The target is large ribosomal subunit protein uL10 from Planctomycetota.

Target sequence: MSKPVKEYITNDLKSRWDGVSDALLVDVAELEANDTVALRKQLREKSIHLLVVKNSLARRATEGTSLGPAFEGLGGTTAVVWGAEDIVSLAKEVTKLADGKDFEKFETKGGVMDGAKLSPEEVKQVSKWPSRTEQLSMLMGQILSPGATLSGQLLAGGANLASQVKQISEKEEE

Starting binder: SYLYRFFDDEMREDLFIIKTRMEESRDGGSEEARLIYEAFREEALEYAIERGADPEEFVERFEEYFQQ

Folding the sequences together gives this model.
Amino acid sequence: MSKPVKEYITNDLKSRWDGVSDALLVDVAELEANDTVALRKQLREKSIHLLVVKNSLARRATEGTSLGPAFEGLGGTTAVVWGAEDIVSLAKEVTKLADGKDFEKFETKGGVMDGAKLSPEEVKQVSKWPSRTEQLSMLMGQILSPGATLSGQLLAGGANLASQVKQISEKEEE
Amino acid sequence: SYLYRFFDDEMREDLFIIKTRMEESRDGGSEEARLIYEAFREEALEYAIERGADPEEFVERFEEYFQQ
């Protein structure tokens, strides 16, 4: 690619990923055209975005961002997926597609969760976590029983390194 | 297939990336995608002419490849 084409692509990636902190990486290079159309349709129905990228341009576009670690040490063609309700919901959908029969050549390559790189195995573990909605339901049931406050925390796998329920994290800066 | 005759591995990867980018933009429409396509087409044509492609046949086959 020429320098002008690279600049257009890089700027577009920066624009699309503005404010995005969680993403998964997949390989779709071996999918047939009909499978790719079907895959994009299924992902759109779940508000999931998919974009095939050149690794060098993705690294340039994510330099200094929380997505940057995802692209370190990658080879081969990469597609980036982001969106859904949260990273857990995203991981559930991607893992379901990778384990299913409809897209045999669809494979998970890893991801990033708030600046922390994820291995393909870690993505599968994240897919087993309770969703944010489930976590909030459990918190509300525990915290709103007799005289409870919202000061408690829920332990979630991906949030093991920080305050657990997002409500609690958001309130740490009182 | 036809386009691959004139391209090295790097250009073939770039072709795949631009192709998937254009497929994505069909659903949402993007002026950025159009600008990327036009710039890449001009570069690819020059590259192919230097390698013996007939300009008119190459442009026709290039457009066909991206219309799928």
């Amino acid at each position: 690619m020429s320098k002008p084409v690279k600049e257009y692509i890089t700027n577009d990636l920066k624009s699309r990923w503005d404010g995005v902190s969680d993403a998964l990486l997949v390989d779709v290079a071996e999918l047939e055209a009909n499978d790719t159309v079907a895959l994009r349709k299924q992902l759109r129905e779940k508000s999931i975005h998919l974009l095939v990228v050149k690794n060098s341009l993705a690294r340039r576009a994510t330099e200094g961002t929380s997505l940057g670690p995802a692209f370190e040490g990658l080879g081969g063609t990469t597609a980036v997926v982001w969106g859904a309700e949260d990273i857990v919901s995203l991981a559930k959908e991607v893992t379901k597609l990778a384990d299913g029969k409809d897209f045999e050549k669809f494979e998970t390559k890893g991801g990033v969760m708030d600046g922390a790189k994820l291995s393909p195995e870690e993505v599968k573990q994240v897919s087993k976590w309770p969703s944010r909605t489930e976590q909030l339901s459990m918190l509300m049931g525990q915290i709103l029983s007799p005289g409870a406050t919202l000061s408690g925390q829920l332990l979630a796998g991906g949030a093991n390194l920080a305050s657990q329920v997002k409500q609690i994290s958001e309130k740490e800066e009182e | 297939s036809y386009l691959y005759r004139f391209f090295d591995d790097e250009m073939r990867e770039d072709l795949f990336i631009i192709k998937t980018r254009m497929e994505e933009s069909r659903d949402g429409g993007s002026e950025e995608a159009r600008l990327i396509y036009e710039a890449f087409r001009e570069e690819a044509l020059e590259y192919a002419i230097e390698r013996g492609a007939d300009p008119e046949e190459f442009v026709e086959r290039f457009e066909e490849y991206f219309q799928q």

All structures and outcomes here come from computed predictions, with no affinity measured.

## Design 1

What happens when the binder's Glu23 changes to Gln?

Predicted affinity stays about the same. Glu23, on helix 2, only grazes target Thr36, and Gln makes no lasting contact, so removing the charge appears to cost little. The starting design remains the baseline.

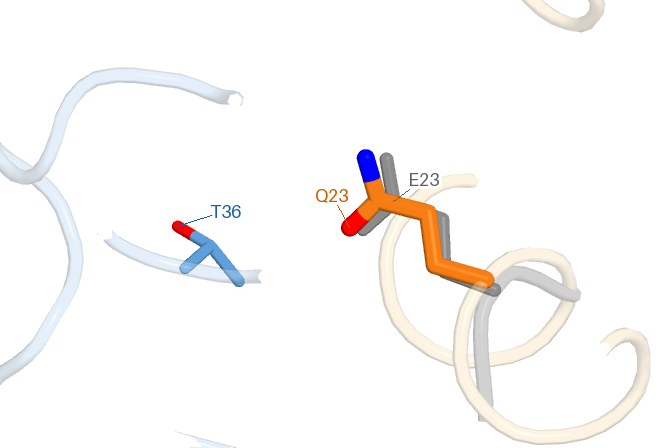
Glu23 to Gln near target Thr36, with the old side chain gray, the new one orange and target residues blue. Here and below, any dashes link polar atoms that lie close in one sampled model; some don't hold up in repeat predictions, and the text doesn't count them.

## Design 2

How does the binder fare with Phe16 to Tyr, Ile17 to Ala and Ala39 to Val?

Together they are expected to reduce affinity sharply, and no reliable complex emerges. In the baseline's helix 2, Phe16 rests on target Ala29, Val52 and Thr77, and Ile17 on Val53 and Lys54. Ala39, on helix 3, just brushes target Val5. Shrinking Ile17 may remove useful nonpolar packing, but no edit can be singled out.

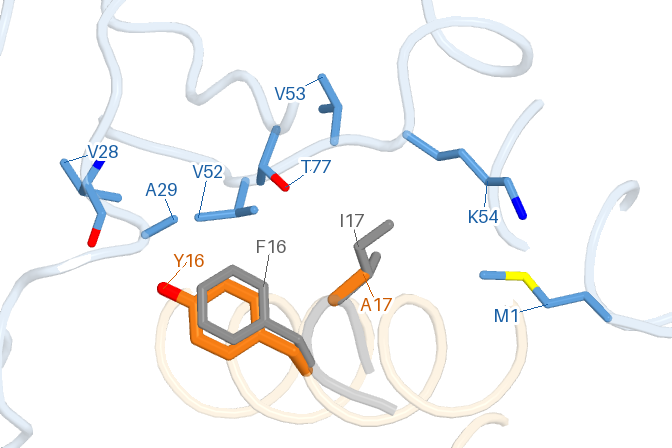
Phe16 to Tyr and Ile17 to Ala, overlaid on the earlier pose near target Ala29, Val52, Val53, Lys54 and Thr77.

## Design 3

What does Ala39 to Leu do alone?

Little change in affinity is expected. The longer side chain reaches target Tyr8, as does binder Leu35, while binder Glu32 loses touch with target Asp12. These shifts may offset each other, and the edit is not kept.

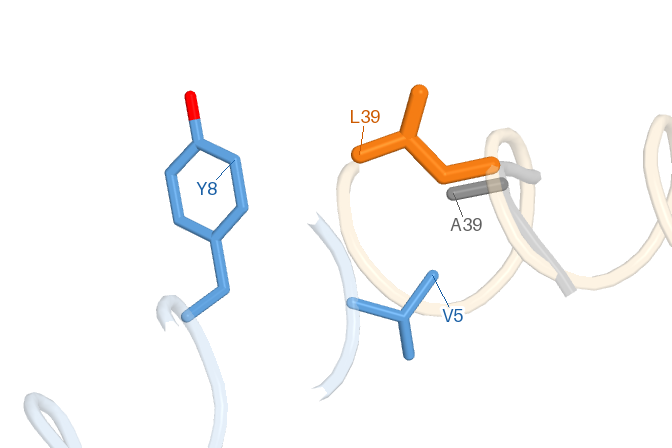
Ala39 to Leu beside target Val5 and Tyr8.

## Design 4

What follows from Asp14 to Thr in binder helix 2?

A large drop in affinity is predicted. Asp14 lies against target Met1, hydrogen-bonds to its backbone and forms a salt bridge with target Lys54. The variant cannot be placed with confidence, probably because neutral, branched Thr cannot replace the carboxylate.

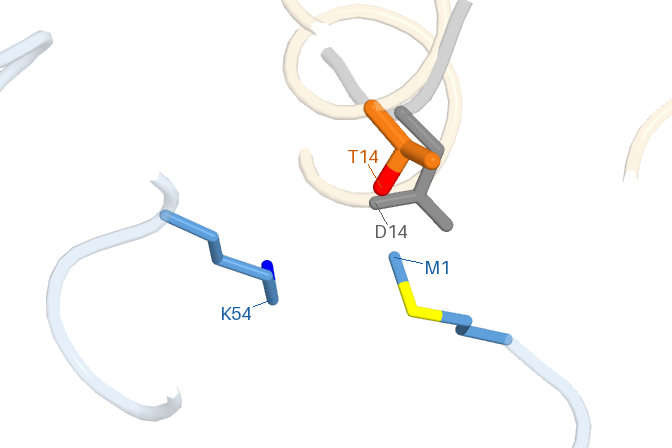
Asp14 to Thr beside target Met1 and Lys54.

## Design 5

And Glu43 to Val, in binder helix 3?

This edit is expected to reduce affinity greatly. Glu43 sits against target Met1 and Ser2, hydrogen-bonding to Ser2's backbone and side chain. Val's side chain cannot form hydrogen bonds, which may explain why no dependable binding position is found.

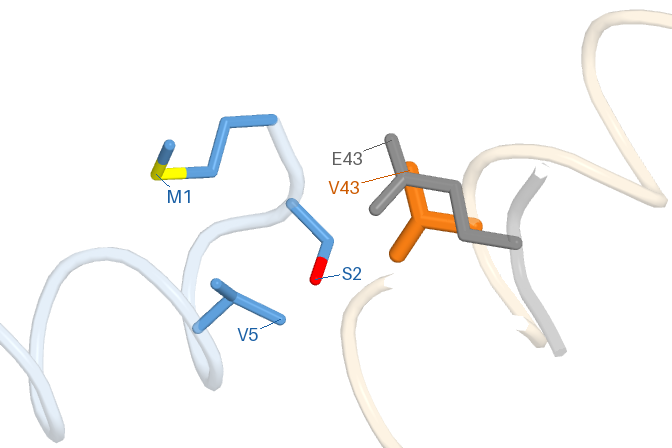
Glu43 to Val near target Met1, Ser2 and Val5.

## Design 6

What comes of combining Ile18 to Asn, Asp27 to Lys and Glu32 to Asp?

Predicted affinity falls steeply, leaving the complex uncertain. In the baseline, Ile18 on helix 2 skims target Met1 and Ile9, Glu32 on helix 3 meets target Asp12, and the loop residue Asp27 pairs with target Arg44. Lys could turn that attraction into repulsion, though the other edits may also contribute.

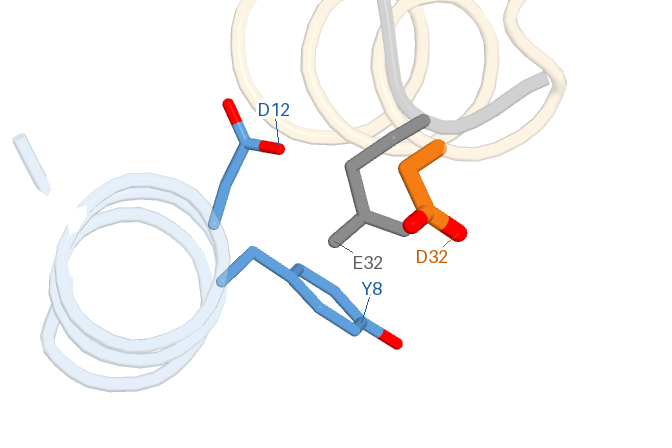
Glu32 to Asp near target Tyr8 and Asp12.

## Design 7

How do Thr20 to Ser, Glu32 to Leu and Glu46 to Ala affect the binder?

The set is expected to enhance affinity. On helix 2, Ser20 keeps Thr's contact with target Val52 and adds hydrogen bonds to that residue's backbone and to target Arg40. Leu32 lies against target Tyr8 as well as Asp12, plausibly helping by removing an acid from beside another acid. Position 46, on helix 3, has no stable target contact either way.

Nearby, binder Glu13 replaces Glu10 as a partner of target Lys54, and binder Glu24 loses its salt bridge to target Arg16. Credit cannot be divided, and all three edits enter the baseline.

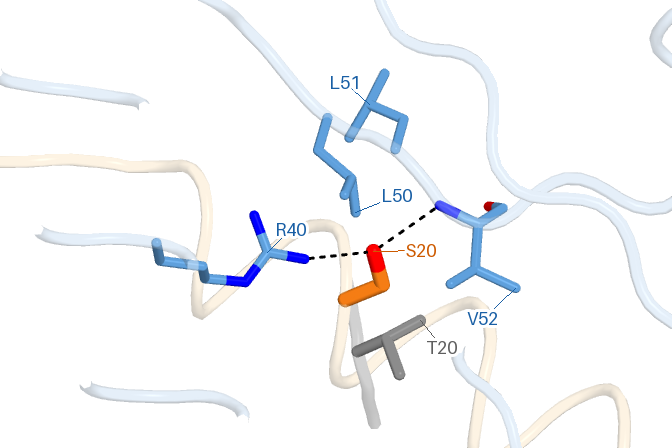
Thr20 to Ser near target Arg40, Leu50, Leu51 and Val52.

## Design 8

What about Asp14 to Glu with Phe16 to Leu?

The pair is expected to reduce affinity. Glu14 still holds target Met1 but loses the bridge to Lys54, suggesting that length matters alongside charge. Where Phe16 covers target Val28, Ala29, Val52 and Thr77, Leu reaches only Ala29. Binder Asp27 also loses its bridge to target Arg44. Neither edit is kept.

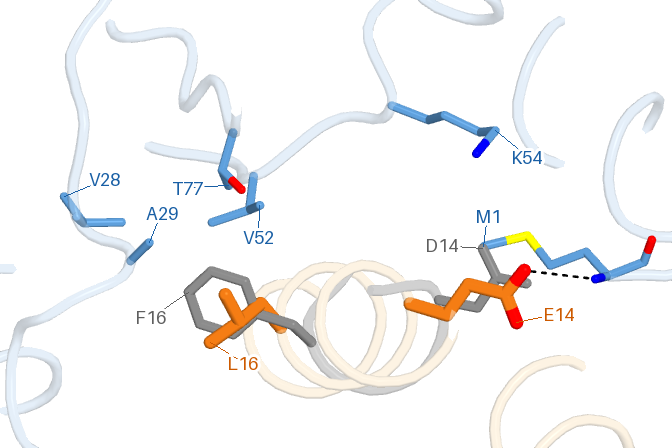
Asp14 to Glu and Phe16 to Leu near target Met1, Val28, Ala29, Val52 and Lys54.

## Design 9

How does Glu23 to Gln behave on this baseline?

Expected affinity is essentially unchanged, so Glu stays. It now forms a salt bridge with target Arg40, which Gln replaces with a hydrogen bond. A neutral polar partner seems to serve about as well.

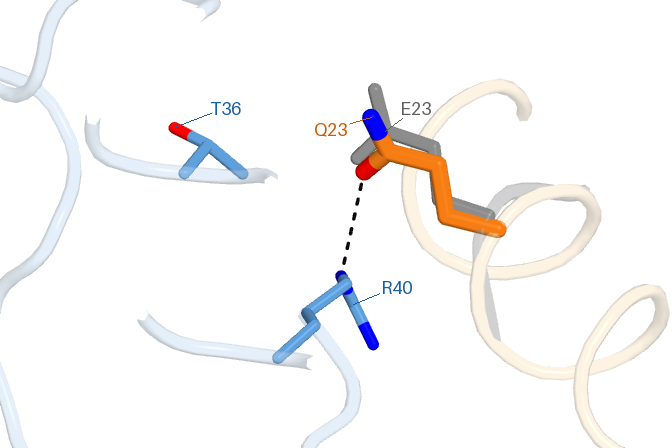
Glu23 to Gln near target Thr36 and Arg40.

## Design 10

What results from Glu10 to Asn, Asp14 to Gln and Glu24 to Tyr, all on helix 2?

A severe loss of affinity is expected, with no trustworthy model of the complex. Binder Glu10 hardly reaches target Lys54, but Asp14 bridges to it. Binder Glu24 pairs with target Arg40, hydrogen-bonds to His49 and lies against Leu51. Losing these carboxylates is a plausible cause, though their separate effects are unresolved.

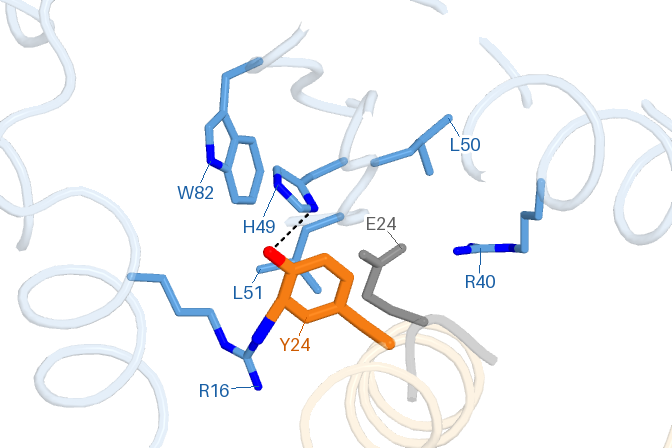
Glu24 to Tyr near target Arg16, Arg40, His49 and Leu51.

## Design 11

What if Ala39 to Leu accompanies Glu64 to Arg?

This combination is expected to enhance affinity, and it becomes the baseline. Ala39 only brushes target Val5, whereas Leu settles against Val5 and Tyr8, and binder Leu35 also meets Tyr8. Position 64, on helix 4, makes no persistent target contact before or after. Better nonpolar coverage may help, but Leu39 alone was neutral on the starting design, so the gain cannot be assigned to it.

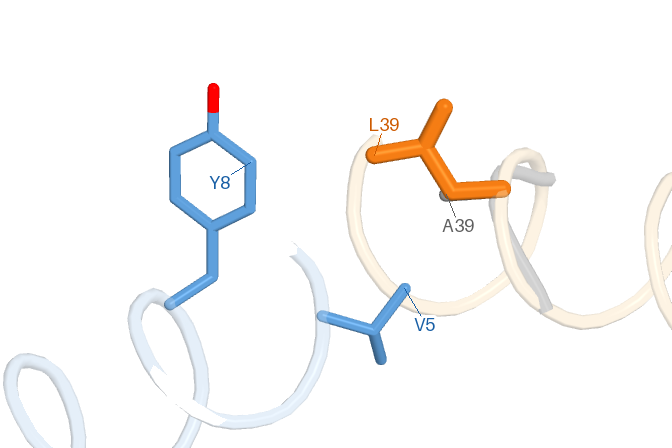
Ala39 to Leu beside target Val5 and Tyr8.

## Design 12

How does the binder respond to Ile17 to Phe and Glu43 to Gln?

These edits are expected to reduce affinity heavily, and the binder's placement becomes unreliable. Ile17 fits against target Val52, Val53, Lys54 and Thr77, where a rigid ring may be too bulky. Gln43 could still hydrogen-bond to target Ser2, but lacks Glu's charge. Either edit could be responsible.

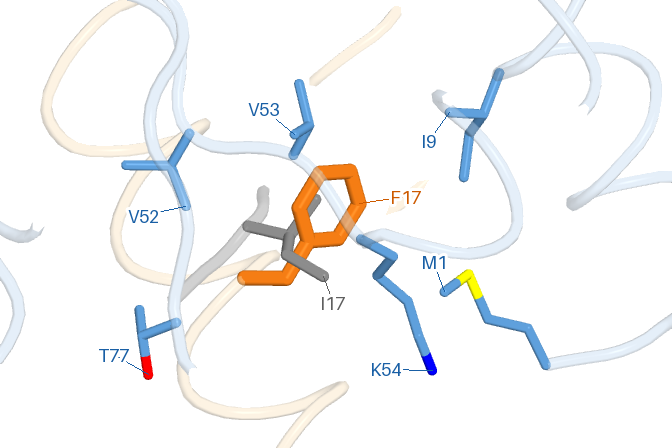
Ile17 to Phe near target Val52, Val53, Lys54 and Thr77.

## Design 13

What is the effect of Phe16 to Leu by itself?

Affinity is predicted to hold roughly steady. Phe16 covers target Val28, Ala29 and Val52, while Leu only grazes Val52, and binder Ile17 gains contact with target Met1. The ring seems dispensable here, which casts suspicion on Glu14 in design 8, although that baseline differed. Phe16 is retained.

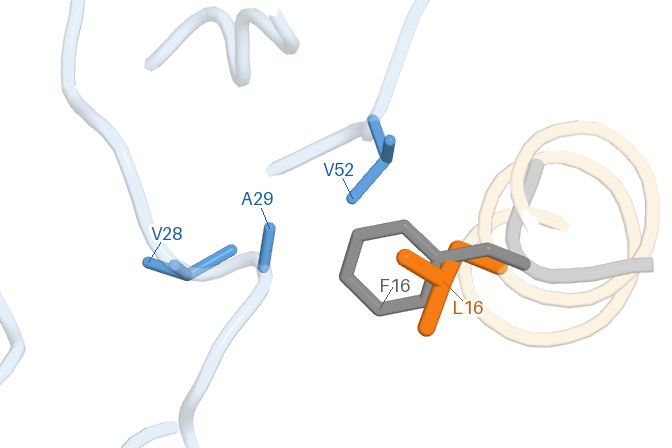
Phe16 to Leu near target Val28, Ala29 and Val52.

## Design 14

What does Arg21 to Ile do in binder helix 2?

It is expected to enhance affinity greatly. Arg21 touches target Leu51 and forms a salt bridge with Asp12, but also sits near the positively charged target Arg16. Ile gives up the bridge and nestles between target Ile9 and Leu51. Binder Leu32 gains contact with target Asn11, and binder Ile36 with Asp12.

Nonpolar packing and relief of repulsion probably outweigh the lost polar contacts, which include binder Glu23's bridge to target Arg40. Ile21 joins the baseline.

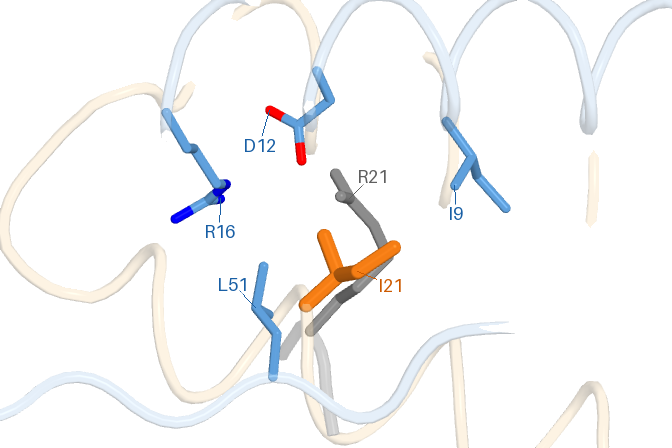
Arg21 to Ile near target Ile9, Asp12, Arg16 and Leu51.

## Design 15

How do Ile21 to Phe and Leu39 to Ile compare with the baseline?

Much weaker binding is predicted. Phe21 keeps target Leu51 but trades nonpolar Ile9 for charged Asp12, which binder Ile36 no longer touches. Ile39 contacts target Val5 and Tyr8, whereas Leu39 now touches only Tyr8. A poorly fitting ring is a reasonable suspect, but the edits are not tested separately.

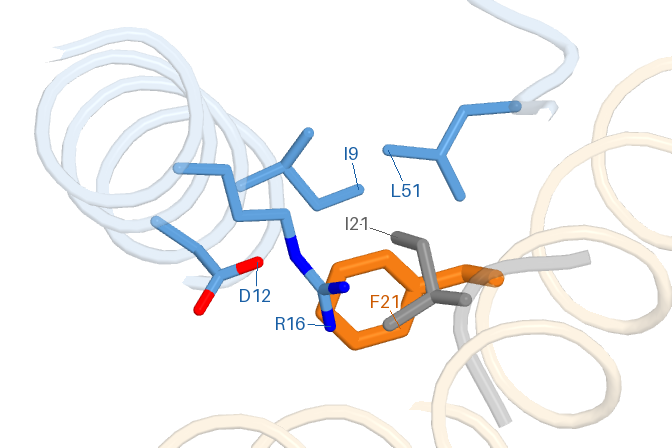
Ile21 to Phe near target Ile9, Asp12, Arg16 and Leu51.

## Design 16

With Ile21 present, what does Glu23 to Gln do?

No appreciable shift in affinity is expected. Both side chains lie against target Arg40. Gln adds a hydrogen bond to it, while binder Glu24 loses some packing on target Leu50. The charge at position 23 again seems unimportant, and the baseline stands.

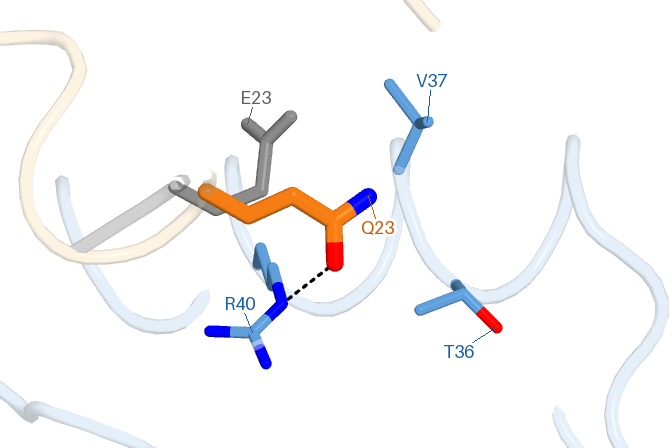
Glu23 to Gln near target Thr36, Val37 and Arg40.

## The resulting binder

Design 14 is the best overall, with a confidently modelled interface and far higher expected affinity than the start. It carries Thr20 to Ser, Arg21 to Ile, Glu32 to Leu, Ala39 to Leu, Glu46 to Ala and Glu64 to Arg.

Final sequence: SYLYRFFDDEMREDLFIIKSIMEESRDGGSELARLIYELFREEALAYAIERGADPEEFVERFERYFQQ

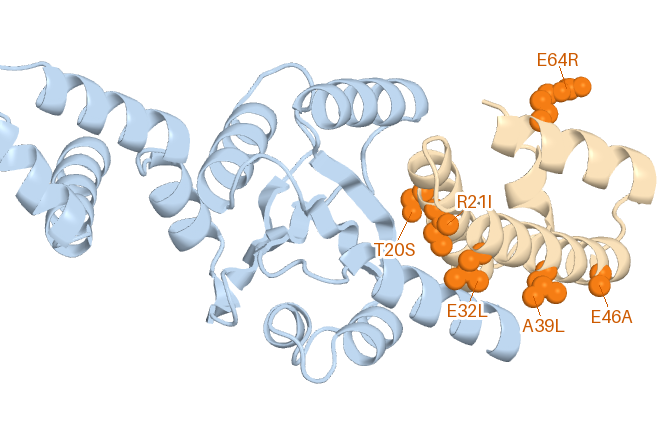
The final complex, with the target pale blue, the binder pale orange and side chains that differ from the start as orange spheres.

## What this target wants

The predictions favor a nonpolar center built from binder helices 2 and 3. The clearest gain is Ile21, between target Ile9 and Leu51. Binder Ile17 covers the target strand around Val53, while Leu32, Ile36 and Leu39 surround target Tyr8. Small, polar Ser20 bonds to the backbone of target Val52. The individual value of these supporting residues is less certain.

Around that center, the predictions favor acidic binder side chains: Asp14 for target Met1 and Lys54, Glu43 for Ser2, and, on weaker evidence, Glu24 for Arg40 and His49, and Asp27 for Arg44. Position 23 accepts Glu or Gln, and position 16 can tolerate Leu in place of Phe.

They disfavor Thr14, Val43 and Arg21 in the binder. Aromatic rings at 17, 21 or 24, Ala17 and Lys27 also warrant caution, though each appears only alongside other edits.